A binder for this site on a bacterial DUF5615 domain-containing protein has to meet oily and charged surfaces at once. Leucine, valine and phenylalanine side chains lie between a helix bearing acidic residues and a strand rich in arginine. Covering nonpolar groups is generally favorable, but taking water away from a charge is costly unless it finds a partner.

Target sequence: MKLLLDQGLPRSAATLLSEAGIDTVHVAEIGLSAADDRDILQRARDDERVVVTLDADFHALLALSAATSPSVIRIRIERLRAQALTNLLLTVLDEFSEDLEQGVVVTVEPSRVRMRRLPLVKEG

Starting binder, a 72-residue miniprotein: EEEDVDSEEDDSPDVRAVRREFRRVLRRSRLSPAEKAVLAAMFLLYLRALRRGRMSFDEFRRAFLEIKRVLQ

All structures and binding effects here are computed, not measured, and may be mistaken.

The binder's N-terminal strand pairs with the target's strand at Met115, while its second helix lies across target Leu88, Thr91 and their neighbors. Each mutant makes two mutations in the incumbent, the best binder so far, and is compared with it.

Q: What does Glu2→Trp + Ala49→Lys do? Glu2, on the binder's strand, forms a salt bridge with target Arg114 and rests against Arg116. Ala49, on its second helix, grazes target Glu95.

A: This mutant is predicted to bind more weakly. Trp2 spreads over target His59, Val105, Thr107 and Arg114 through Arg116, and binder Lys49 pairs with target Asp94. The added contacts may not repay the lost salt bridge to Arg114.

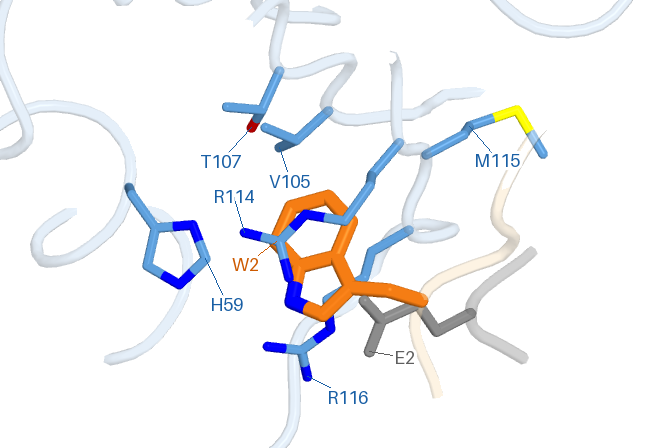
Glu2→Trp near target His59, Arg114 and Arg116, with the old side chain gray, the new one orange and target residues blue. Here and below, any dashes link polar atoms that lie close in one sampled model; the description keeps to bonds found in a majority of the models.

Q: How about Glu2→Leu + Arg52→Tyr? Glu2 pairs with target Arg114, while Arg52, on the binder's second helix, only brushes target Glu95.

A: The modelled interface deteriorates sharply. Leu2 still lies against target Arg114 and Arg116 but cannot offset their charge, and binder Tyr52 finds no lasting contact. An acid probably suits position 2 better than an oily group.

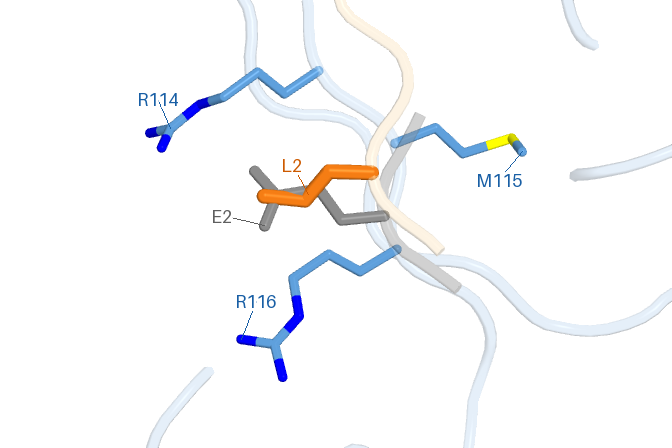
Glu2→Leu beside target Arg114, Met115 and Arg116.

Q: On the second helix, binder Leu44 contacts target Ser111 and Arg112, and binder Arg48 lies on target Phe96 while pairing with Glu95. What follows from Leu44→Tyr + Arg48→Pro?

A: The pair is expected to reduce affinity greatly. No reliable bound arrangement emerges, so new contacts cannot be read. Proline is a plausible cause, since it removes the charge and breaks helical hydrogen bonding.

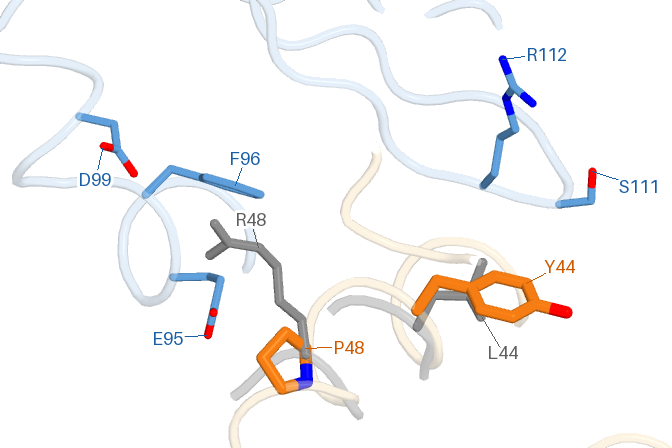
Leu44→Tyr + Arg48→Pro with target Glu95, Phe96, Ser111 and Arg112.

Q: What about Glu3→Asn + Met42→Val? Binder Glu3 leans on target Met115 and shares a backbone hydrogen bond with it. Met42, on the binder's second helix, covers target Asn87, Leu88 and Thr91.

A: These mutations are predicted to impair binding. Asn3 keeps the hydrogen bond but loses the packing. The shorter Val42 misses target Asn87, and binder Val38 lets go of target Ala84 and Leu88, suggesting a looser fit along both strand and helix.

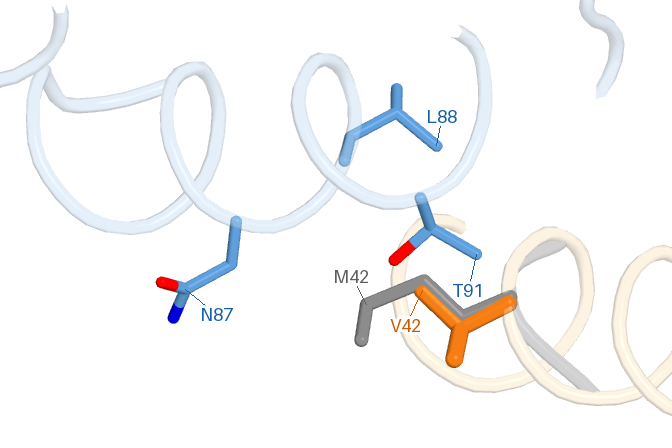
Met42→Val facing target Asn87, Leu88 and Thr91.

Q: Binder Val5, in the loop after the strand, sits against target Val113, and binder Arg48 engages target Glu95 and Phe96. How does Val5→Ser + Arg48→Asn fare?

A: The modelled interface deteriorates. Ser5 has no stable contact, and Asn48 hardly reaches target Glu95. The binder's strand also loses its salt bridge to target Arg114 and its backbone bond to Met115. Smaller polar groups apparently replace neither the packing nor the charge.

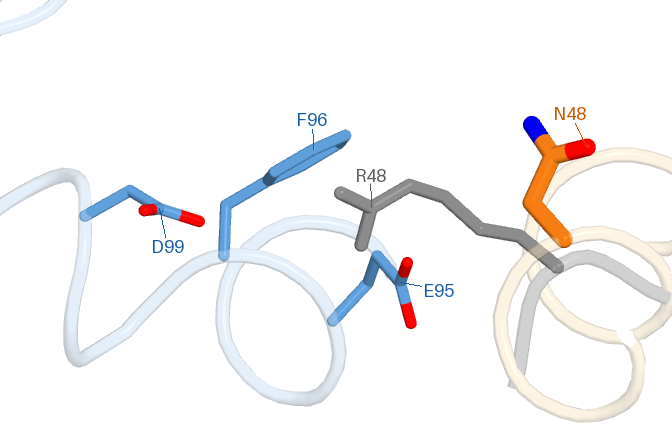
Arg48→Asn near target Glu95, Phe96 and Asp99.

Q: What happens with Glu2→Trp + Leu45→Asn? Glu2 pairs with target Arg114. Leu45, on the binder's second helix, nestles among target Thr91, Val92, Glu95, Phe96 and Val113.

A: The mutant is predicted to bind far more weakly, and it docks differently. Trp2 now reaches target Leu120 through Lys122, among others. Binder Asn45 hydrogen-bonds to target Glu95 and touches Phe96 but leaves both valines, probably because an amide suits that oily patch poorly.

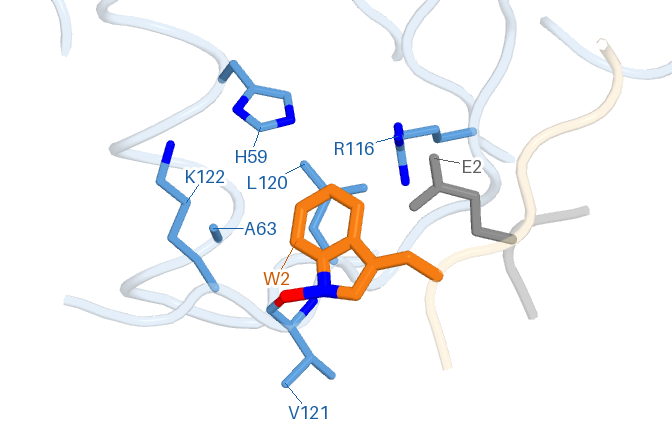
Glu2→Trp near target His59, Arg116 and Leu120, with the old binder laid onto the new pose.

Q: Binder Ala37, on the second helix, fits against target Ile77 and Pro110, and binder Arg54, in a loop, pairs with target Glu95. What does Ala37→Arg + Arg54→Pro bring?

A: It is predicted to impair binding severely, leaving no trustworthy placement. Arginine may be too bulky at position 37, and proline cannot supply the salt bridge at 54.

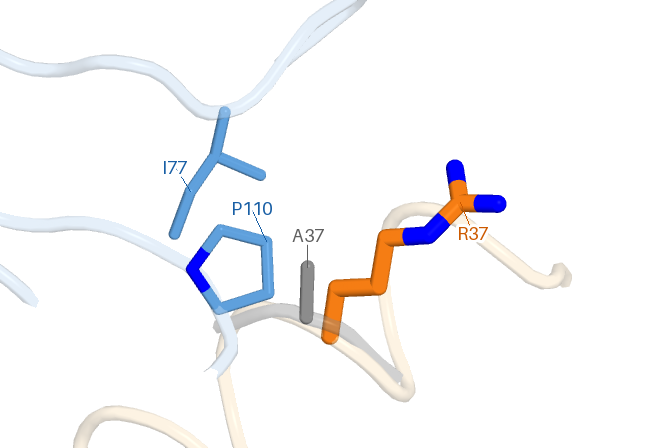
Ala37→Arg beside target Ile77 and Pro110.

Q: And Leu45→Trp + Arg54→Ser? Leu45 occupies the patch around target Val92 and Phe96, and binder Arg54 bridges to target Glu95.

A: The modelled interface deteriorates badly, and the binder's position becomes uncertain. Tryptophan is hydrophobic but may not fit the space that leucine fills, though the lost charge could also matter.

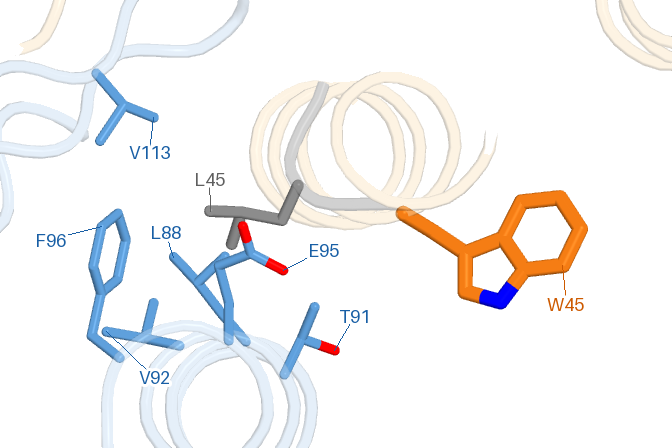
Leu45→Trp among target Thr91, Val92, Phe96 and Val113.

Q: What comes of Val5→Ala + Ala49→Glu, where Val5 rests on target Val113 and binder Ala49 skims target Glu95?

A: This combination is expected to reduce affinity sharply. With no dependable complex to inspect, one can only infer that Ala5 covers too little surface or that Glu49 repels the target's acidic helix.

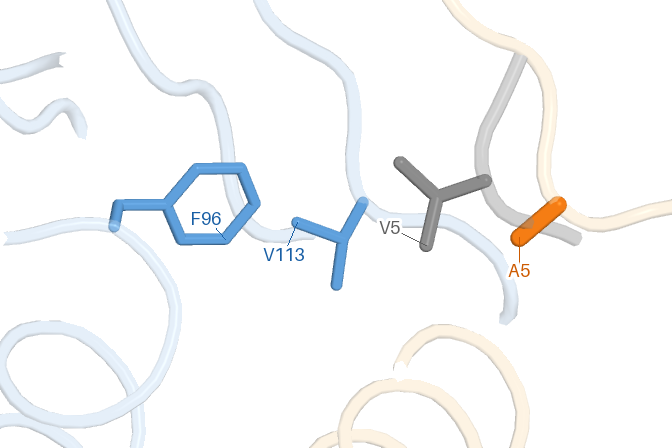
Val5→Ala near target Phe96 and Val113.

Q: On the binder's second helix, Pro33 makes no lasting target contact and Ala40 just reaches target Pro110. What is the effect of Pro33→Glu + Ala40→Thr?

A: The mutant is predicted to bind more tightly and becomes the incumbent, so both mutations carry forward. Glu33 has no steady partner, and Thr40 only grazes target Pro110 and Ser111. Binder Arg52 gains a salt bridge to target Glu95, but some losing mutants have that too. The contacts explain little; replacing proline may steady the helix.

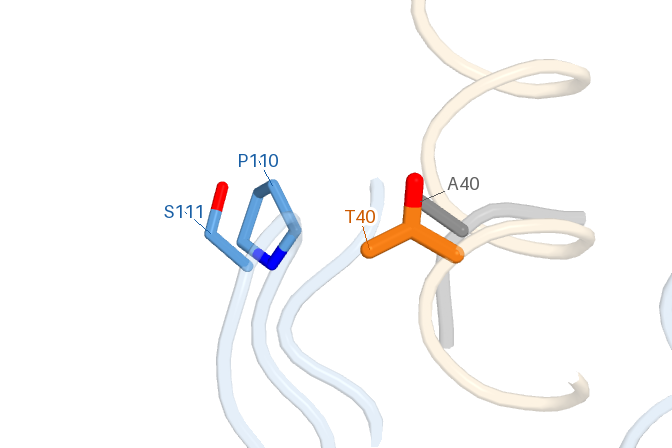
Ala40→Thr beside target Pro110 and Ser111.

Q: How does Ala34→Val + Leu44→Trp compare? On the second helix, Ala34 lightly touches the target loop from Ile77 to Leu80, and binder Leu44 lies against target Arg112.

A: The modelled interface deteriorates greatly. Val34 presses on target Arg79 and Leu80, and binder Trp44 stays on target Arg112, but the backbone bonds to target Val113 and Met115 disappear. Extra bulk on the helix may pry the strand away.

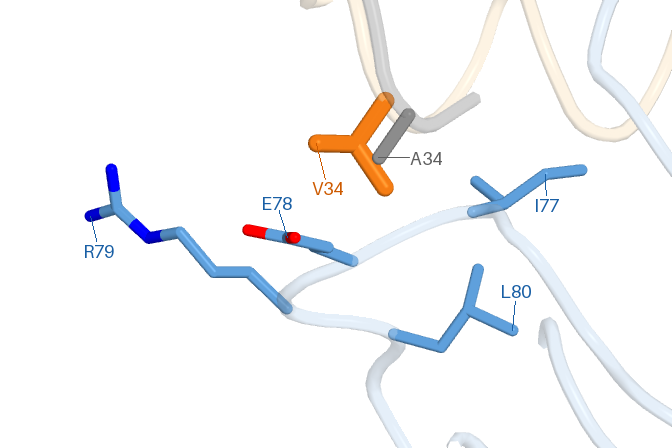
Ala34→Val next to target Ile77, Glu78, Arg79 and Leu80.

Q: Binder Glu1, at the chain's tip, brushes target Met115 through Arg117. Binder Val5 now has both packing and a backbone hydrogen bond with target Val113. What does Glu1→Ser + Val5→Leu do?

A: It is expected to enhance affinity, and both mutations join the incumbent. Ser1 stays peripheral, while Leu5 keeps both links to target Val113 and also reaches Phe96. Binder Asp4 gains contact with target Arg114, and binder Arg48 pairs with target Asp99. Leucine's longer nonpolar reach is the likeliest reason, although it is not tested alone.

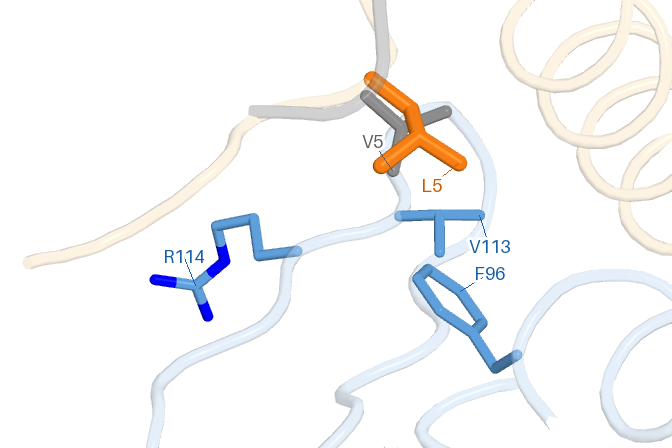
Val5→Leu with target Phe96, Val113 and Arg114.

Q: What about Asp6→Leu + Leu45→Lys? Loop residue Asp6 grazes target Ser111, and binder Leu45 covers target Thr91, Val92, Glu95 and Phe96.

A: The mutant is predicted to bind much more weakly. The binder shifts, and Lys45 pairs with target Asp94, keeping contact with Glu95 but abandoning Val92 and Phe96. A salt bridge seems a poor trade for that nonpolar packing.

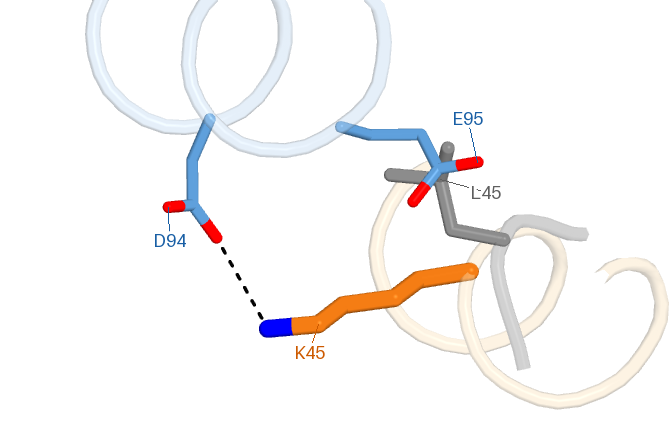
Leu45→Lys near target Asp94 and Glu95, with the old binder laid onto the new pose.

Q: Binder Ser1 skims target Met115 through Arg117, and Ala41, on the binder's second helix, scarcely meets target Leu88, Val108 and Val113. How does Ser1→Asp + Ala41→Phe fare?

A: It is predicted to impair binding greatly. Phe41 does pack against target Leu88, Val92 and Val108, but the strand pairing slips by two residues: binder Asp1 now bonds to target Met115, and binder Glu3 to target Val113. The altered register may cost more than the ring gains.

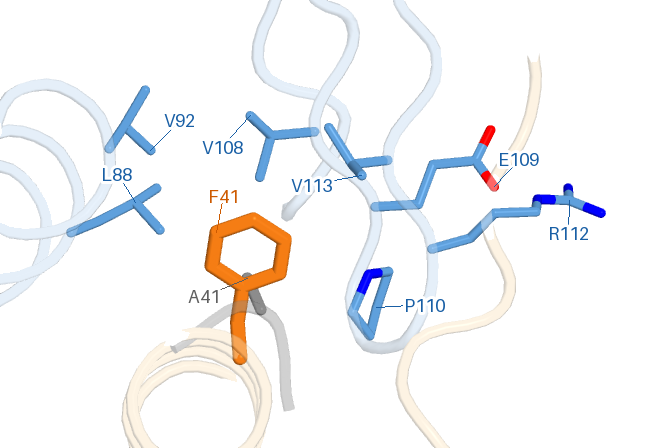
Ala41→Phe among target Leu88, Val92, Val108 and Val113.

Q: What follows from Glu3→Val + Asp58→Gly? Glu3 packs and hydrogen-bonds with target Met115, while Asp58, on the binder's third helix, has no steady target partner.

A: The modelled interface deteriorates markedly. Val3 keeps both interactions and Gly58 stays uninvolved, though binder Asp4 leaves target Arg114. The contacts hardly explain so large a change; glycine may destabilize the helix.

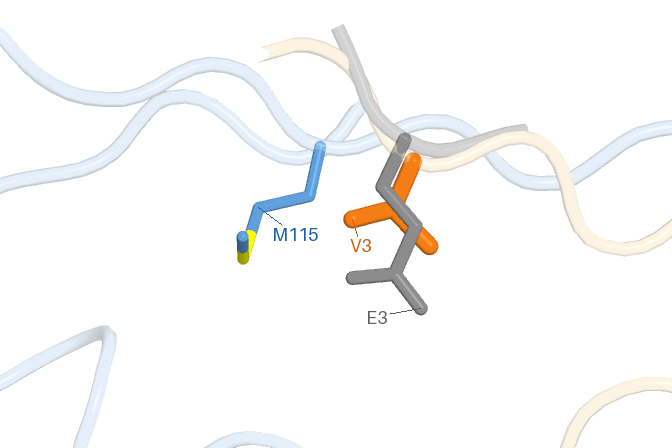
Glu3→Val beside target Met115.

Q: Leu26, on the binder's first helix, makes no stable target contact, whereas Leu45 sits on the patch around target Val92 and Phe96. What does Leu26→Val + Leu45→Lys give?

A: It is expected to reduce affinity steeply, and no credible docking results. Lysine again seems ill suited to the oily patch, and valine could also disturb the binder's fold.

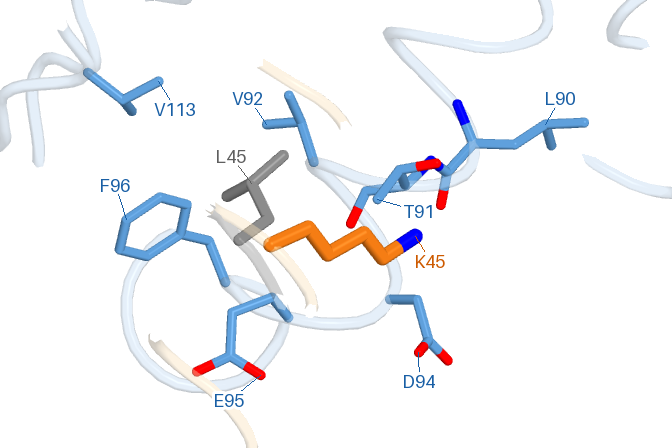
Leu45→Lys near target Val92, Glu95 and Phe96, with the mutant laid onto the earlier design's pose.

Q: And Arg23→Leu + Leu45→Lys? Arg23, also on the first helix, lacks a lasting target contact, and Leu45 fills the same patch.

A: This mutant is predicted to bind far more weakly. In a shifted complex, Leu23 grazes target Ser111, binder Lys45 pairs with target Glu95, and binder Glu2 loses target Arg114. Three different companion mutations giving similar results point toward Lys45 as the cause.

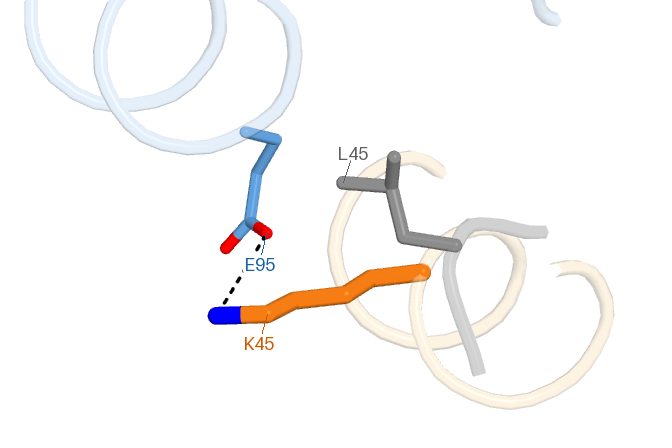
Leu45→Lys beside target Glu95, with the old binder laid onto the new pose.

Q: What happens with Glu3→Val + Glu59→Gln? Glu3 lies along target Met115, and Glu59, on the binder's third helix, has no regular target contact.

A: The pair is predicted to impair binding severely. Val3 holds on to target Met115, but binder Asp4, Leu44 and Arg48 lose target Arg114, Val113 and Asp99, respectively. Since both Val3 mutants fall far behind, glutamate's charge may help near the target's arginines, though its direct contacts do not show this.

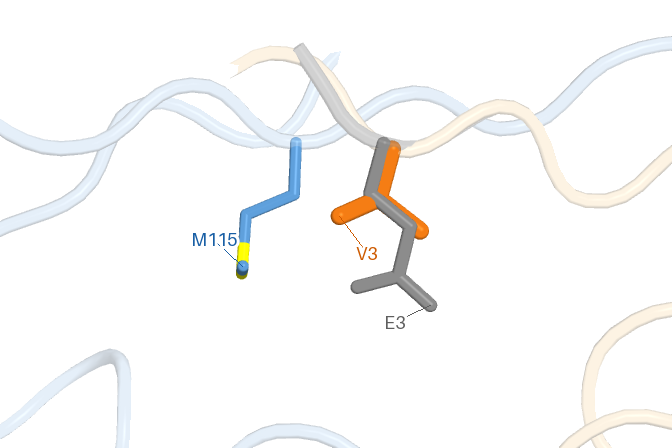
Glu3→Val alongside target Met115.

Q: Binder Leu44 rests on target Arg112 and Val113, and binder Ala49 brushes target Glu95. What is the effect of Leu44→Val + Ala49→Lys?

A: The modelled interface deteriorates sharply. Val44 keeps only target Val113, and binder Asp4 loses its salt bridge to target Arg112. Binder Lys49 again pairs with target Asp94, which apparently cannot make up for those losses.

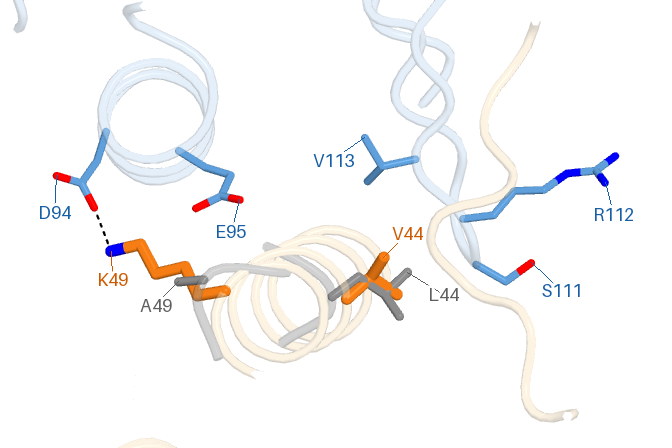
Leu44→Val + Ala49→Lys with target Asp94, Glu95, Arg112 and Val113.

The best design carries Glu1→Ser + Val5→Leu + Pro33→Glu + Ala40→Thr and is predicted to bind far more tightly than the starting binder.

Final sequence: SEEDLDSEEDDSPDVRAVRREFRRVLRRSRLSEAEKAVLTAMFLLYLRALRRGRMSFDEFRRAFLEIKRVLQ

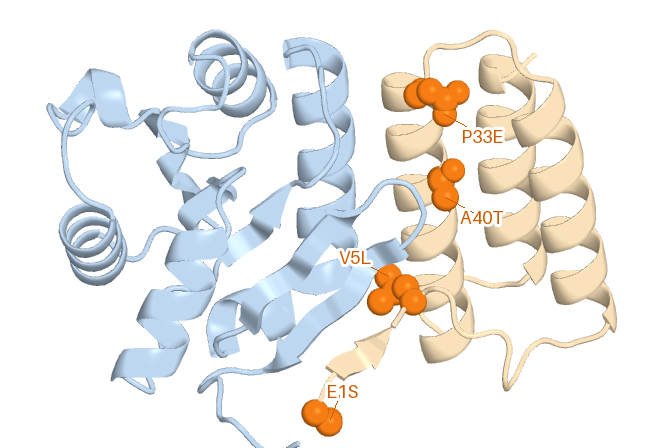
The whole final complex, with the target pale blue, the binder pale orange and side chains that differ from the start as orange spheres.

The predictions favor a binder with a well-fitted nonpolar center and complementary charges on either side. In the center, they favor leucine at binder position 45 against target Val92 and Phe96, at 5 against target Phe96 and Val113, and at 44 against target Arg112 and Val113. Binder Ala37, Val38 and Met42 extend the packing along the helix.

On one side, the favored binder has acidic residues at positions 2 to 4, facing the target's arginines, with backbone hydrogen bonds to target Val113 and Met115. On the other, it has arginines at 48 and 54 to meet target Asp94, Glu95 and Asp99.

Because the mutations come in pairs, lessons about single positions remain inferences. Even so, the predictions argue against polar or oversized groups at 45, smaller ones at 5, added bulk at 34, 37 or 41, resizing 44, a charge at 49, and putting proline or glycine into helices. They favor an extra contact only when the strand pairing and the nonpolar center survive it.